The target is an EVE domain-containing protein from Bacteria, and the binder is a 73-residue minibinder.

Target sequence: MARAHWLVKSEPSTYSWDDLVREGGTRWDGVRNPVARGHLAAMKKGDLVLVYHSGEGKCVVGIARVAREAYPDPTSADGKWTAVDLEPVKPLKRPVTLAEIRGERALGDLPLVRQPRLSVMPVPKAQYERLLDLGNAPARAPRRSGGSVGSGDAGA

Starting binder sequence: QEYSLETMKRMIRQMLPMMGQMNPALGAEMAERFERLLEAAPEYDPPEWHAQMAKFLRRMERKLREEMRLQAQ

In silico complex, binder last:
């Protein structure tokens, strides 16, 4: 049986990858979208979860693992929403930006690209592996303020 | 208890000066984080943004309570 792979978004000013590592795990609460709720409900203990920083970060930064399967979100007044527990596994060797992901044809149909407001989503195994491969390779020379011209890369 | 967005913003703004008096570096960090959170609002559906604000408020309350505990030692 293959483990499933997922992605969750977090706004790092509220809760960052560094916060998750420091705390050793967390209740992943506050999800208020019915589609995202359904994805949380489908997670199994031990499933791997990419952590994506929204906001100014806009990058995948780390790998977490489902530590506790879906249970009622205690921050929900009506009890109709779902939480899981996540624990950190390891950071990516380098962050993989949304711009890099959009530039990958194999990743173009991910909900991360197609549904920008969805905060919990499945990641098919092949796409998960491609994301990890991007994180293991040096970033393509992105444009930099004042210094982006003259990198060795002709594109972008 | 589910606070309105306006109430939560007011509570956070009241807590920031208290944090800054106890721990100026933490107060400055949290003020900067709050400003960035406010700028991120367009990236969320309204209920998800409400939940982000509530999470930030709970984090602020926890950090303030810890600072008060440290000062009582």
């Amino acid at each position: 049986m293959a483990r499933a792979h997922w992605l969750v978004k977090s706004e790092p000013s509220t809760y960052s990858w560094d916060d998750l590592v420091r705390e050793g795990g967390t209740r992943w609460d506050g999800v208020r979208n019915p589609v995202a709720r359904g994805h949380l409900a489908a997670m199994k203990k031990g499933d791997l979860v990419l952590v994506y920083h929204s906001g100014e970060g806009k990058c995948v930064v780390g790998i977490a693992r489902v530590a506790r399967e879906a249970y009622p979100d205690p921050t929900s007044a009506d009890g109709k929403w779902t939480a899981v527990d996540l624990e950190p596994v390891k950071p990516l060797k380098r962050p993989v930006t949304l711009a890099e992901i959009r530039g990958e044809r194999a990743l173009g149909d991910l909900p991360l690209v197609r549904q920008p407001r969805l905060s919990v989503m499945p990641v098919p195994k092949a796409q998960y592996e491609r994301l990890l491969d991007l994180g293991n390779a040096p970033a393509r020379a992105p444009r930099r303020s004042g210094g982006s011209v003259g990198s060795g890369d002709a594109g972008a | 208890q589910e606070y309105s967005l306006e109430t939560m913003k007011r509570m956070i703004r009241q807590m920031l000066p208290m944090m800054g008096q106890m721990n100026p570096a933490l107060g400055a960090e949290m003020a900067e984080r709050f400003e960035r959170l406010l700028e991120a609002a367009p990236e969320y559906d309204p209920p998800e943004w409400h939940a982000q604000m509530a999470k930030f408020l709970r984090r602020m309350e926890r950090k303030l309570r810890e600072e008060m505990r440290l000062q009582a030692q």

Every structure and every binding effect described here is inferred by computation; none has been observed in an experiment.

## Design 1: Glu39, Asp45, Glu48 and Phe56

The starting design is the first incumbent, and four mutations are made to it: p.Glu39Ile, p.Asp45Asn, p.Glu48Asp and p.Phe56Gln. On helix 2, Glu39 sits near the target's Glu56, a like charge. In the loop that follows, Asp45 forms a salt bridge with target Arg117. On helix 3, Glu48 hydrogen-bonds to the backbone of target Arg32 and Asn33 and to Ser119, while Phe56 rests against target Thr14.

The four mutations vs. the incumbent: predicted to be far weaker. The model finds no reliable binding mode, so there are no new contacts to read. One plausible factor is Gln56, which replaces an aromatic ring with a polar chain. The starting design stays.

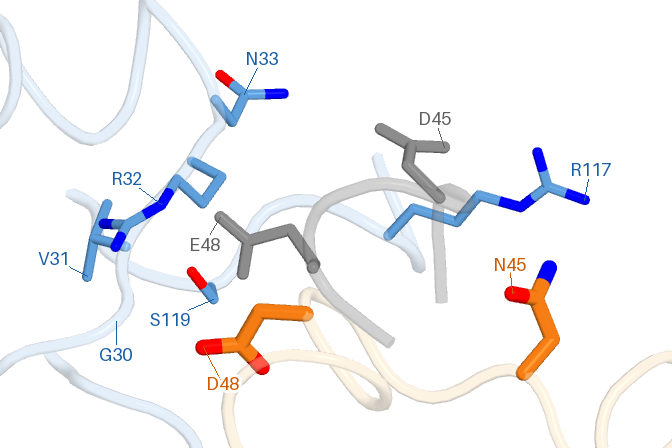
Binder p.Glu48Asp and p.Asp45Asn laid onto the earlier pose, with old side chains in gray, new ones in orange and target Gly30, Val31, Arg32, Asn33, Arg117 and Ser119 in blue. Each close-up shows one of several predicted models, with close polar atoms joined by dashes; a bond that most other predictions lack is treated as absent in the text.

## Design 2: Glu43, Pro47, Glu48 and Phe56

The mutations are p.Glu43Trp, p.Pro47Leu, p.Glu48Pro and p.Phe56Met. Glu43, on helix 2, hydrogen-bonds to the backbone of target Gly55 and pairs with the charge of Lys58. Pro47, at the start of helix 3, only grazes target Arg32. Glu48 and Phe56 have the contacts described above.

In the event of these mutations, affinity for the target will probably decrease, and by a lot. Again the model can't place the binder with any certainty. Proline has neither the charge nor the hydrogen-bonding side chain of Glu48, which may be part of the problem. The incumbent is unchanged.

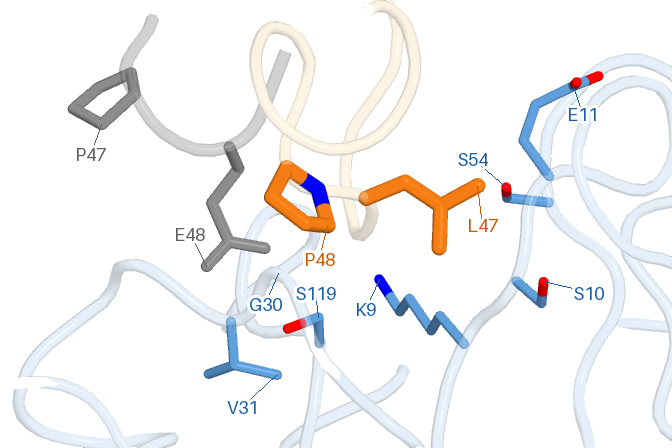
Binder p.Glu48Pro and p.Pro47Leu laid onto the earlier pose, near target Lys9, Ser10, Glu11, Gly30, Val31, Ser54 and Ser119.

## Design 3: Phe56 and Arg59

Two helix 3 mutations are made here, p.Phe56Asn and p.Arg59Tyr. Phe56 covers target Thr14, and the Arg59 side chain hydrogen-bonds to that same residue's backbone.

In terms of binding, the pair is predicted to be a large step backward from the incumbent. No dependable pose emerges. Asn56 gives up the aromatic surface and Tyr59 gives up a positive charge, but the design can't say which matters more. The starting design is still the one to beat.

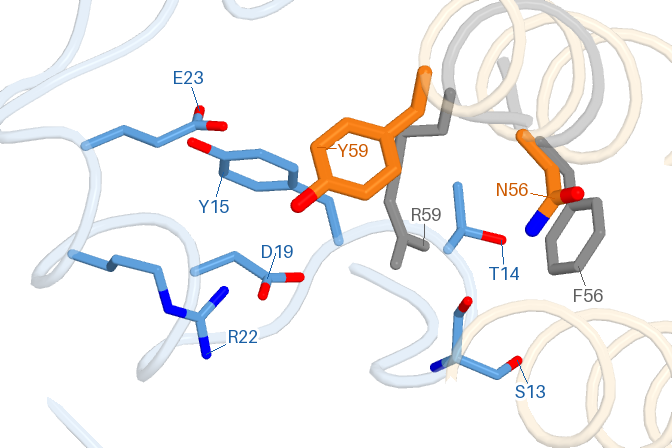
Binder p.Arg59Tyr and p.Phe56Asn beside target Ser13, Thr14, Tyr15, Asp19, Arg22 and Glu23.

## Design 4: Pro42 and Tyr44

The mutations are p.Pro42Asp, at the end of helix 2, and p.Tyr44Trp, in the loop. Pro42 lightly touches target Arg117, and Tyr44 lies against target Glu11.

The two mutations vs. the incumbent: predicted to be far stronger. Trp44 now packs on target Lys9, Ser10, Glu11, Ser54 and Ser119 and hydrogen-bonds to Ser54. Asp42 makes a hydrogen bond to Arg117 through its backbone, and Glu43 makes one to Lys9 the same way. Asp45 loses its salt bridge with Arg117, and Arg58 its packing on Thr75. Tryptophan's larger aromatic surface probably helps, though Asp42 arrived with it. Both mutations carry forward.

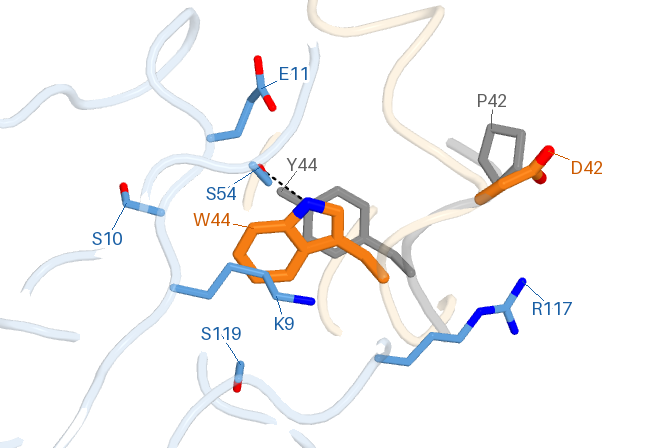
Binder p.Tyr44Trp and p.Pro42Asp beside target Lys9, Ser10, Glu11, Ser54, Arg117 and Ser119.

## Design 5: Arg36, Leu37, Trp49 and Glu67

Added to the new incumbent are p.Arg36Asn, p.Leu37Val, p.Trp49Phe and p.Glu67Gln. On helix 2, Arg36 forms a salt bridge with target Glu56, and Leu37 brushes target Glu11, Ser13 and Thr14. Trp49 and Glu67, on helix 3, have no steady contact with the target.

In the event of these mutations, affinity for the target will probably increase. Asn36 hydrogen-bonds to target Ser13, and Val37 packs on the same residue. A small polar side chain and a compact hydrophobic one may suit this spot, even at the cost of a salt bridge. All four mutations are kept.

## Design 6: Gln1, Glu43, Gln52 and Arg58

The mutations are p.Gln1Asn, p.Glu43Ser, p.Gln52Met and p.Arg58Tyr. Gln1 is away from the target. Glu43 packs on target Ser54, pairs with Lys58, and hydrogen-bonds to the Gly55 backbone and, through its own backbone, to Lys9. On helix 3, Gln52 skims target Glu11 and Thr14, and Arg58 skims Thr75.

In terms of binding, this set is predicted to be an improvement over the incumbent. Met52 now packs on Glu11 and Thr14, perhaps because its side chain is more hydrophobic. Ser43 keeps only light contact with Pro116, Arg117 and Gly155, and Tyr58 has none. Glu48 and Arg59 each lose a backbone hydrogen bond, to Asn33 and Thr14, so the contacts don't fully explain the gain. The whole set carries forward.

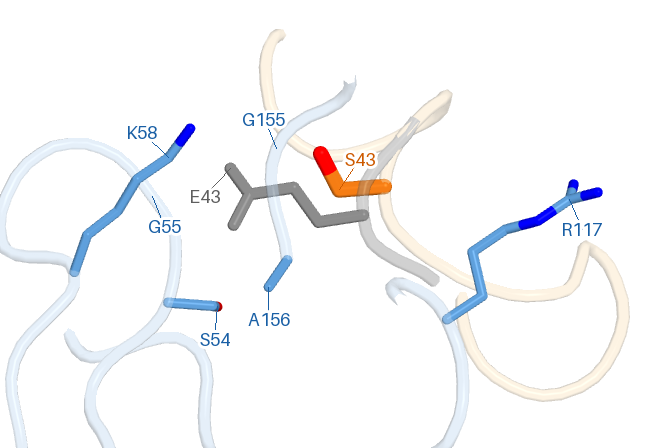
Binder p.Glu43Ser beside target Ser54, Gly55, Lys58, Arg117, Gly155 and Ala156.

## Design 7: Asn1, Asp42, Pro47 and Arg59

The mutations are p.Asn1Gln, p.Asp42Asn, p.Pro47Ile and p.Arg59Ala. Asn1 doesn't reach the target, Asp42 lightly touches target Arg117, and Pro47 packs on target Arg32. Arg59 now packs on target Tyr15 and forms salt bridges with Asp19 and Glu23.

The four mutations vs. the incumbent: predicted to be far weaker. The binder shifts on the target. Ile47 still packs on Arg32 and Ala59 on Tyr15, but both Arg59 salt bridges are gone. Arg33 picks up Asp19 instead, at the price of sitting near the like-charged Arg22, and Trp44 loses Lys9 and Ser10. Removing the positive charge at 59 may well contribute. The incumbent holds.

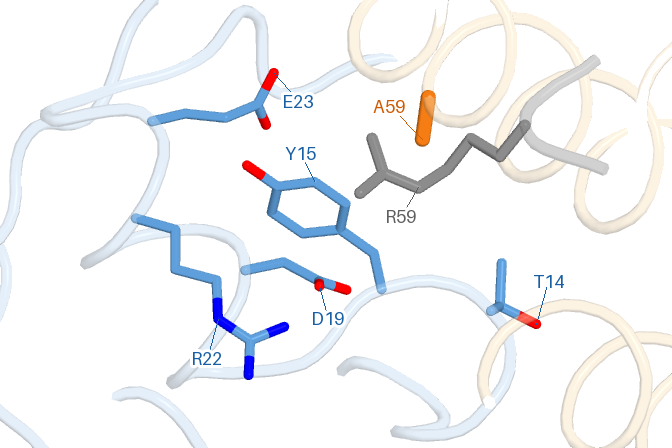
Binder p.Arg59Ala beside target Thr14, Tyr15, Asp19, Arg22 and Glu23.

## Design 8: Arg33, Asp42, Ser43 and Arg59

The mutations are p.Arg33Lys, p.Asp42Asn, p.Ser43Lys and p.Arg59Ser. Arg33, on helix 2, packs on target Ser13 and hydrogen-bonds to its backbone. Asp42 and Ser43 make only light contacts, and Arg59 holds Tyr15, Asp19 and Glu23.

In the event of these mutations, affinity for the target will probably decrease, again by a wide margin. The predicted pose is too uncertain to interpret. Ser59 is short and uncharged, so it can't replace the salt bridges, which is a likely but unproven factor. Nothing is carried forward.

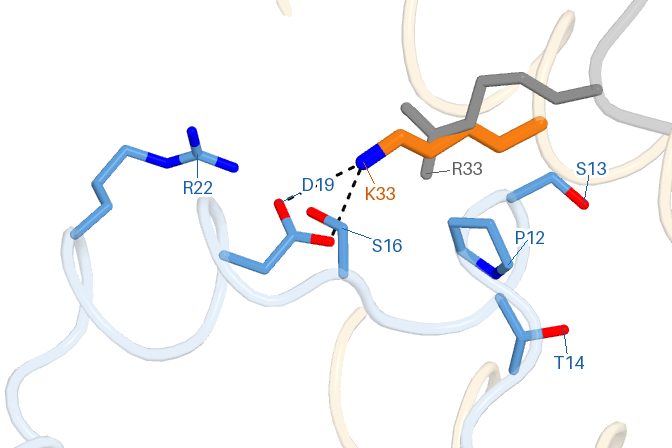
Binder p.Arg33Lys beside target Pro12, Ser13, Thr14, Ser16, Asp19 and Arg22.

## Design 9: Pro47 and Ala51

Two helix 3 mutations are made, p.Pro47Ala and p.Ala51Leu. Pro47 packs on target Arg32, and Ala51 packs on target Gly30.

In terms of binding, the pair is predicted to be a large step backward from the incumbent. Ala47 still meets Arg32, and Leu51 touches both Gly30 and Arg32. Farther along the helix, however, Lys55 no longer packs on Thr14, and Phe56 loses Ser13 and Thr14. Leucine's extra bulk may push this stretch away from the target. The incumbent remains.

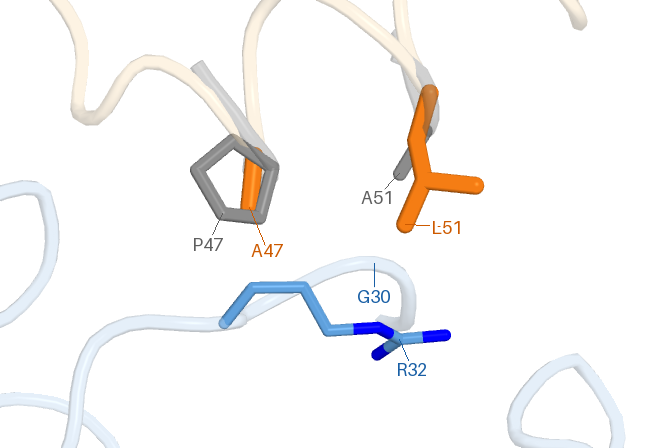
Binder p.Ala51Leu and p.Pro47Ala beside target Gly30 and Arg32.

## Design 10: Arg33 and Asp45

The mutations are p.Arg33Thr and p.Asp45Gln. Arg33 packs on target Ser13 and hydrogen-bonds to its backbone, and Asp45 hydrogen-bonds to target Asn33.

The two mutations vs. the incumbent: predicted to be far weaker. The model doesn't commit to a pose. Thr33 is shorter and lacks arginine's charge, so it may not reach Ser13 as well, but the Asp45 change could be equally to blame. The incumbent stays in place.

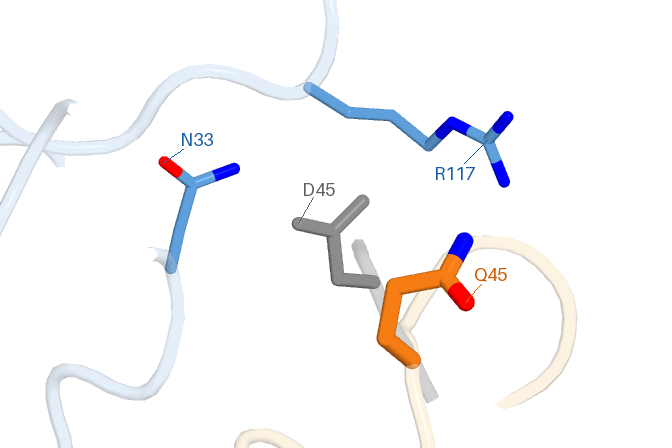
Binder p.Asp45Gln laid onto the earlier pose, near target Asn33 and Arg117.

## Design 11: Asn36, Trp44, Phe49 and Met52

The mutations are p.Asn36Arg, p.Trp44Tyr, p.Phe49Tyr and p.Met52Gln. Asn36 hydrogen-bonds to target Ser13. Trp44 packs on Lys9, Ser10, Glu11 and Ser119 and hydrogen-bonds to Ser54. Phe49 has no steady contact, and Met52 packs on Glu11 and Thr14.

In the event of these mutations, affinity for the target will probably decrease, and sharply. Arg36 keeps Ser13 and adds a salt bridge with Glu56, yet Tyr44 and Gln52 make only faint contact. The lost aromatic and hydrophobic packing probably outweighs the added charge pair. The incumbent is kept.

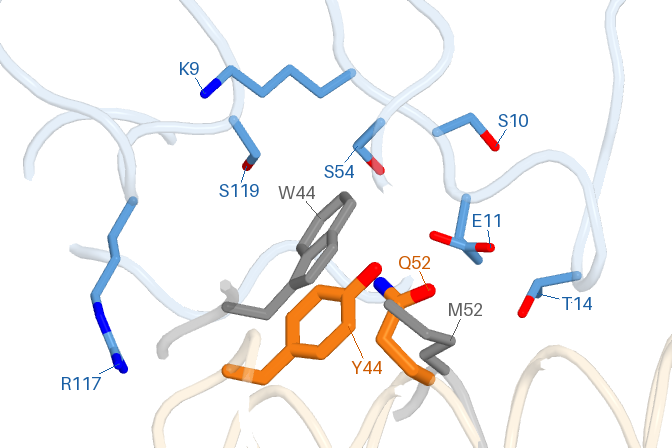
Binder p.Trp44Tyr and p.Met52Gln beside target Lys9, Ser10, Glu11, Thr14, Ser54, Arg117 and Ser119.

## Design 12: Asp42, Ser43, Met52 and Lys55

The mutations are p.Asp42Glu, p.Ser43Gly, p.Met52Gln and p.Lys55Glu. Asp42 and Ser43 touch the target lightly, and Met52 packs on Glu11 and Thr14. Lys55, on helix 3, packs on Thr14 and forms a salt bridge with target Asp29.

In terms of binding, this set is predicted to be a large step backward from the incumbent. No trustworthy pose comes out. Glu55 would put a negative charge where a positive one had faced Asp29, a likely source of repulsion. None of the four is adopted.

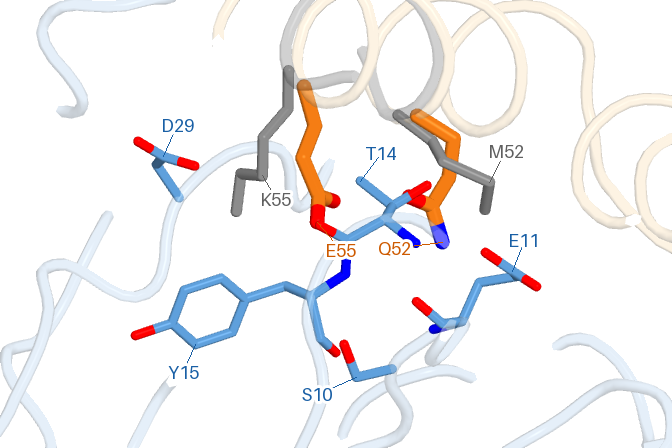
Binder p.Lys55Glu and p.Met52Gln laid onto the earlier pose, near target Ser10, Glu11, Thr14, Tyr15 and Asp29.

## Design 13: Asn36, Met52, Lys55 and Phe56

The mutations are p.Asn36Asp, p.Met52Gln, p.Lys55Gln and p.Phe56Tyr. Their old contacts are Ser13 for Asn36, Glu11 and Thr14 for Met52, Thr14 and Asp29 for Lys55, and Ser13 and Thr14 for Phe56, all on the target.

The four mutations vs. the incumbent: predicted to be far weaker. The binding mode is left unresolved. Gln55 is neutral and can't form the salt bridge with Asp29, which may be one cause among several. The incumbent is untouched.

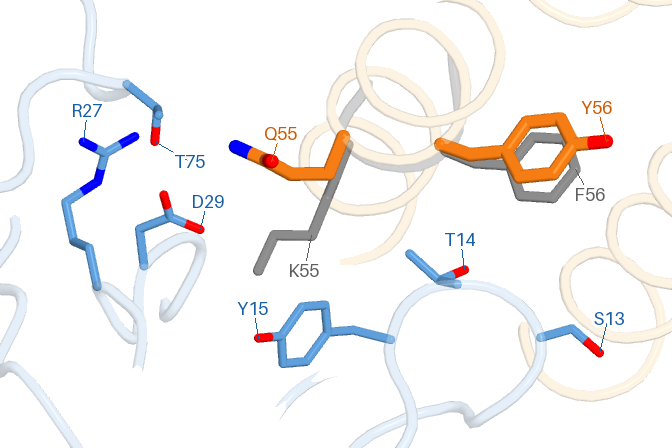
Binder p.Lys55Gln and p.Phe56Tyr laid onto the earlier pose, near target Ser13, Thr14, Tyr15, Arg27, Asp29 and Thr75.

## Design 14: Val37, Asp42, Glu48 and Lys55

The mutations are p.Val37Tyr, p.Asp42Glu, p.Glu48Asn and p.Lys55Asn. Val37 packs on target Ser13, and Asp42 grazes Arg117. Glu48 packs on Val31 and Arg32 and hydrogen-bonds to the Arg32 backbone and to Ser119. Lys55 holds Thr14 and Asp29.

In the event of these mutations, affinity for the target will probably decrease by a large amount. The pose is unreliable. Tyr37 is much bulkier than valine and may crowd Ser13, but three other changes came with it. The incumbent carries on.

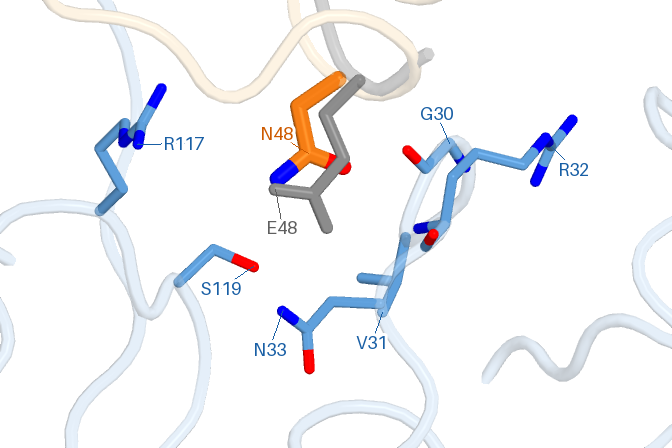
Binder p.Glu48Asn laid onto the earlier pose, near target Gly30, Val31, Arg32, Asn33, Arg117 and Ser119.

## Design 15: Asn1, Gln14, Trp44 and Lys55

The mutations are p.Asn1Gln, p.Gln14Glu, p.Trp44Tyr and p.Lys55Phe. Asn1 and Gln14, on helix 1, don't contact the target. Trp44 and Lys55 have the contacts already described.

In terms of binding, this set is predicted to be a step backward from the incumbent. Tyr44 still packs on Lys9, Glu11 and Ser54 and hydrogen-bonds to Ser54 and to the Glu11 backbone. Phe55 packs on Thr14 but, being uncharged, loses Asp29. Glu48 regains the Asn33 backbone, while Phe56 drops Ser13 and Thr14. The missing salt bridge and Phe56 packing may explain the loss. The incumbent stays.

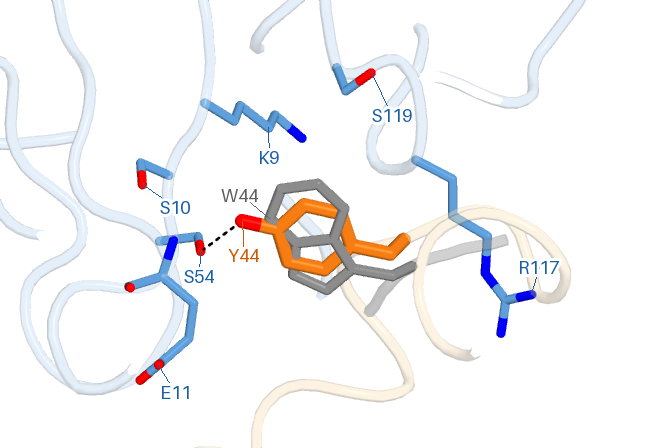
Binder p.Trp44Tyr beside target Lys9, Ser10, Glu11, Ser54, Arg117 and Ser119.

## Design 16: Asp45, Glu48, Lys55 and Arg59

The mutations are p.Asp45Leu, p.Glu48Tyr, p.Lys55Gln and p.Arg59Leu. Asp45 hydrogen-bonds to target Asn33, Glu48 binds around Arg32 and Ser119, Lys55 pairs with Asp29, and Arg59 pairs with Asp19 and Glu23.

The four mutations vs. the incumbent: predicted to be far weaker. The model offers no firm pose. All four positions lose their charge at once, so the loss of polar and ionic contacts is a reasonable guess. The incumbent keeps its place.

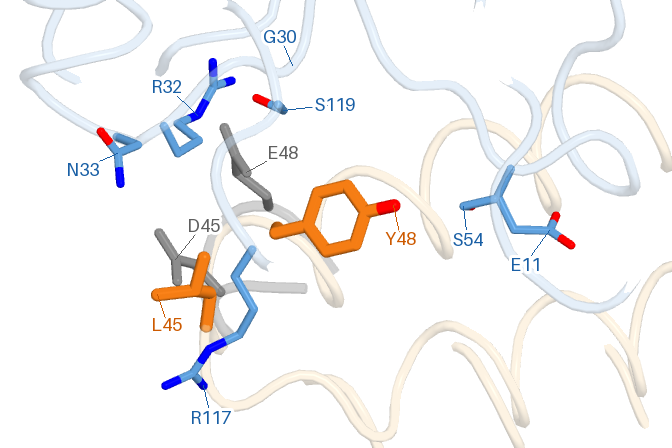
Binder p.Glu48Tyr and p.Asp45Leu laid onto the earlier pose, near target Glu11, Gly30, Arg32, Asn33, Ser54, Arg117 and Ser119.

## Design 17: Asn1 and Pro47

The mutations are p.Asn1Asp, away from the target, and p.Pro47His, where proline packs on target Arg32.

In the event of these mutations, affinity for the target will probably stay put. His47 still packs on Arg32, Glu48 gains a hydrogen bond to the Asn33 backbone, and Glu39 no longer sits near Glu56. The preserved packing on Arg32 may be why little changes. With no gain, the incumbent is retained.

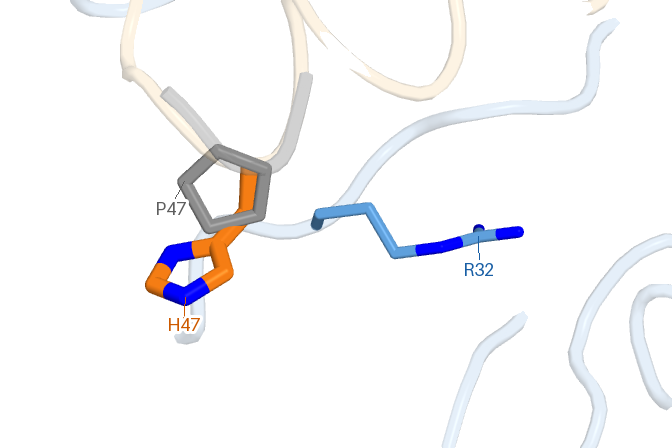
Binder p.Pro47His beside target Arg32.

## Design 18: Trp44 and Ala51

The mutations are p.Trp44Tyr and p.Ala51Asn. Trp44 has its broad contacts around Lys9, Ser10, Glu11, Ser54 and Ser119, and Ala51 packs on Gly30.

In terms of binding, the pair is predicted to be a step backward from the incumbent. Hydrogen bonds are gained: Tyr44 reaches Ser54, the Glu11 backbone and, through its own backbone, Arg117, and Asn51 reaches the Gly30 backbone. Asp42 also forms a salt bridge with Arg117. But Val37 and Phe56 lose Ser13, and Lys55 loses Thr14. The lost packing may cost more than the new polar contacts return. The incumbent stands.

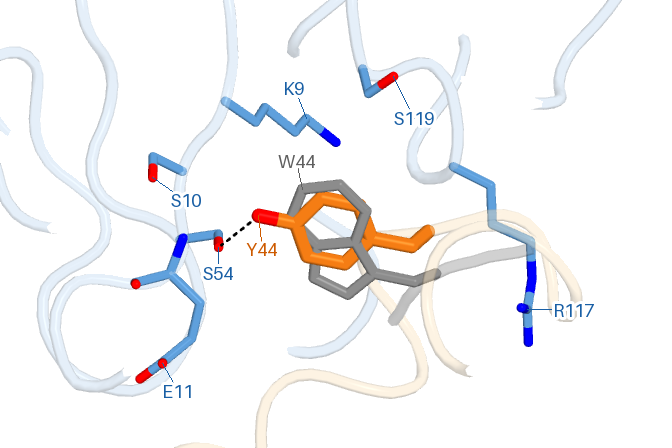
Binder p.Trp44Tyr beside target Lys9, Ser10, Glu11, Ser54, Arg117 and Ser119.

## Design 19: Glu48, Lys55, Phe56 and Arg59

The mutations are p.Glu48Trp, p.Lys55Ser, p.Phe56Ser and p.Arg59Trp, all on helix 3. Between them, the old residues cover target Ser13, Thr14, Tyr15, Val31 and Arg32, hydrogen-bond to Ser119, and pair with Asp19, Glu23 and Asp29.

The four mutations vs. the incumbent: predicted to be far weaker. No stable answer emerges for the pose. Three charged side chains and one aromatic ring disappear together, so the likely causes can't be separated.

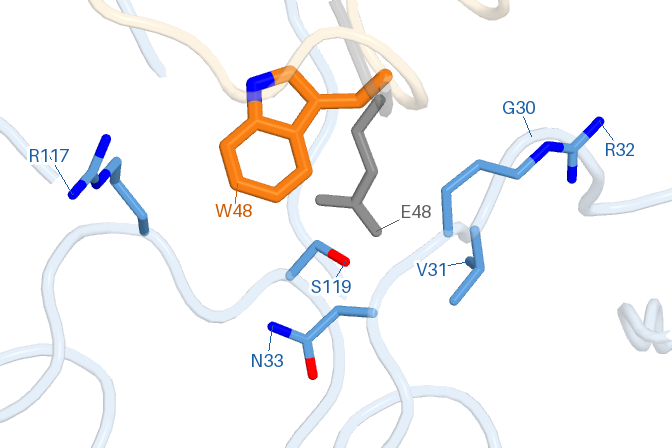
Binder p.Glu48Trp laid onto the earlier pose, near target Gly30, Val31, Arg32, Asn33, Arg117 and Ser119.

## The best design and what this target wants

The best design overall is Design 6, which is predicted to bind far more strongly than the starting one.

Final binder sequence: NEYSLETMKRMIRQMLPMMGQMNPALGAEMAERFENVLEAADSWDPPEFHAMMAKFLYRMERKLREQMRLQAQ

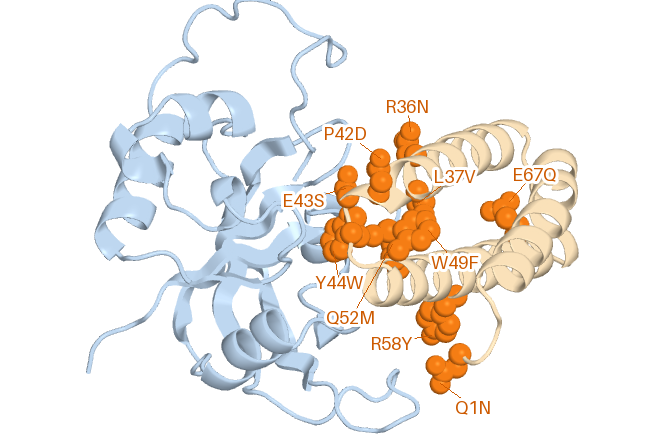
The whole final complex, with the target in pale blue, the binder in pale orange and the side chains that differ from the start as orange spheres.

The predictions favor a large aromatic residue at binder position 44. Trp44 arrived with a large gain, and all three returns to tyrosine were predicted weaker, though never as the only mutation.

Helix 3 appears to carry much of the interface. The predictions favor Glu48 near target Arg32 and Ser119, Lys55 facing Asp29, and Arg59 facing Asp19 and Glu23. Every replacement tried at these positions came out weaker, always in company. Phe56 follows the same pattern against Ser13 and Thr14, where even tyrosine and methionine were in losing sets. Met52 looks better than glutamine over Glu11 and Thr14, and Ala51 better than leucine or asparagine beside Gly30.

On helix 2, the predictions favor Arg33, Asn36 and Val37 around target Ser13. In the loop, they favor keeping Asp45, which contacts Asn33. The evidence is again from combined mutations. Position 47 seems more forgiving: histidine was about as good as proline, and the weaker sets there also changed other contact residues.

What to avoid, then, is removing the positive charges that face the target's acidic residues, trading hydrophobic packing for polar side chains near Thr14, or adding bulk beside Gly30. A new hydrogen bond or salt bridge is not enough by itself: several weaker designs gained one while losing packing elsewhere.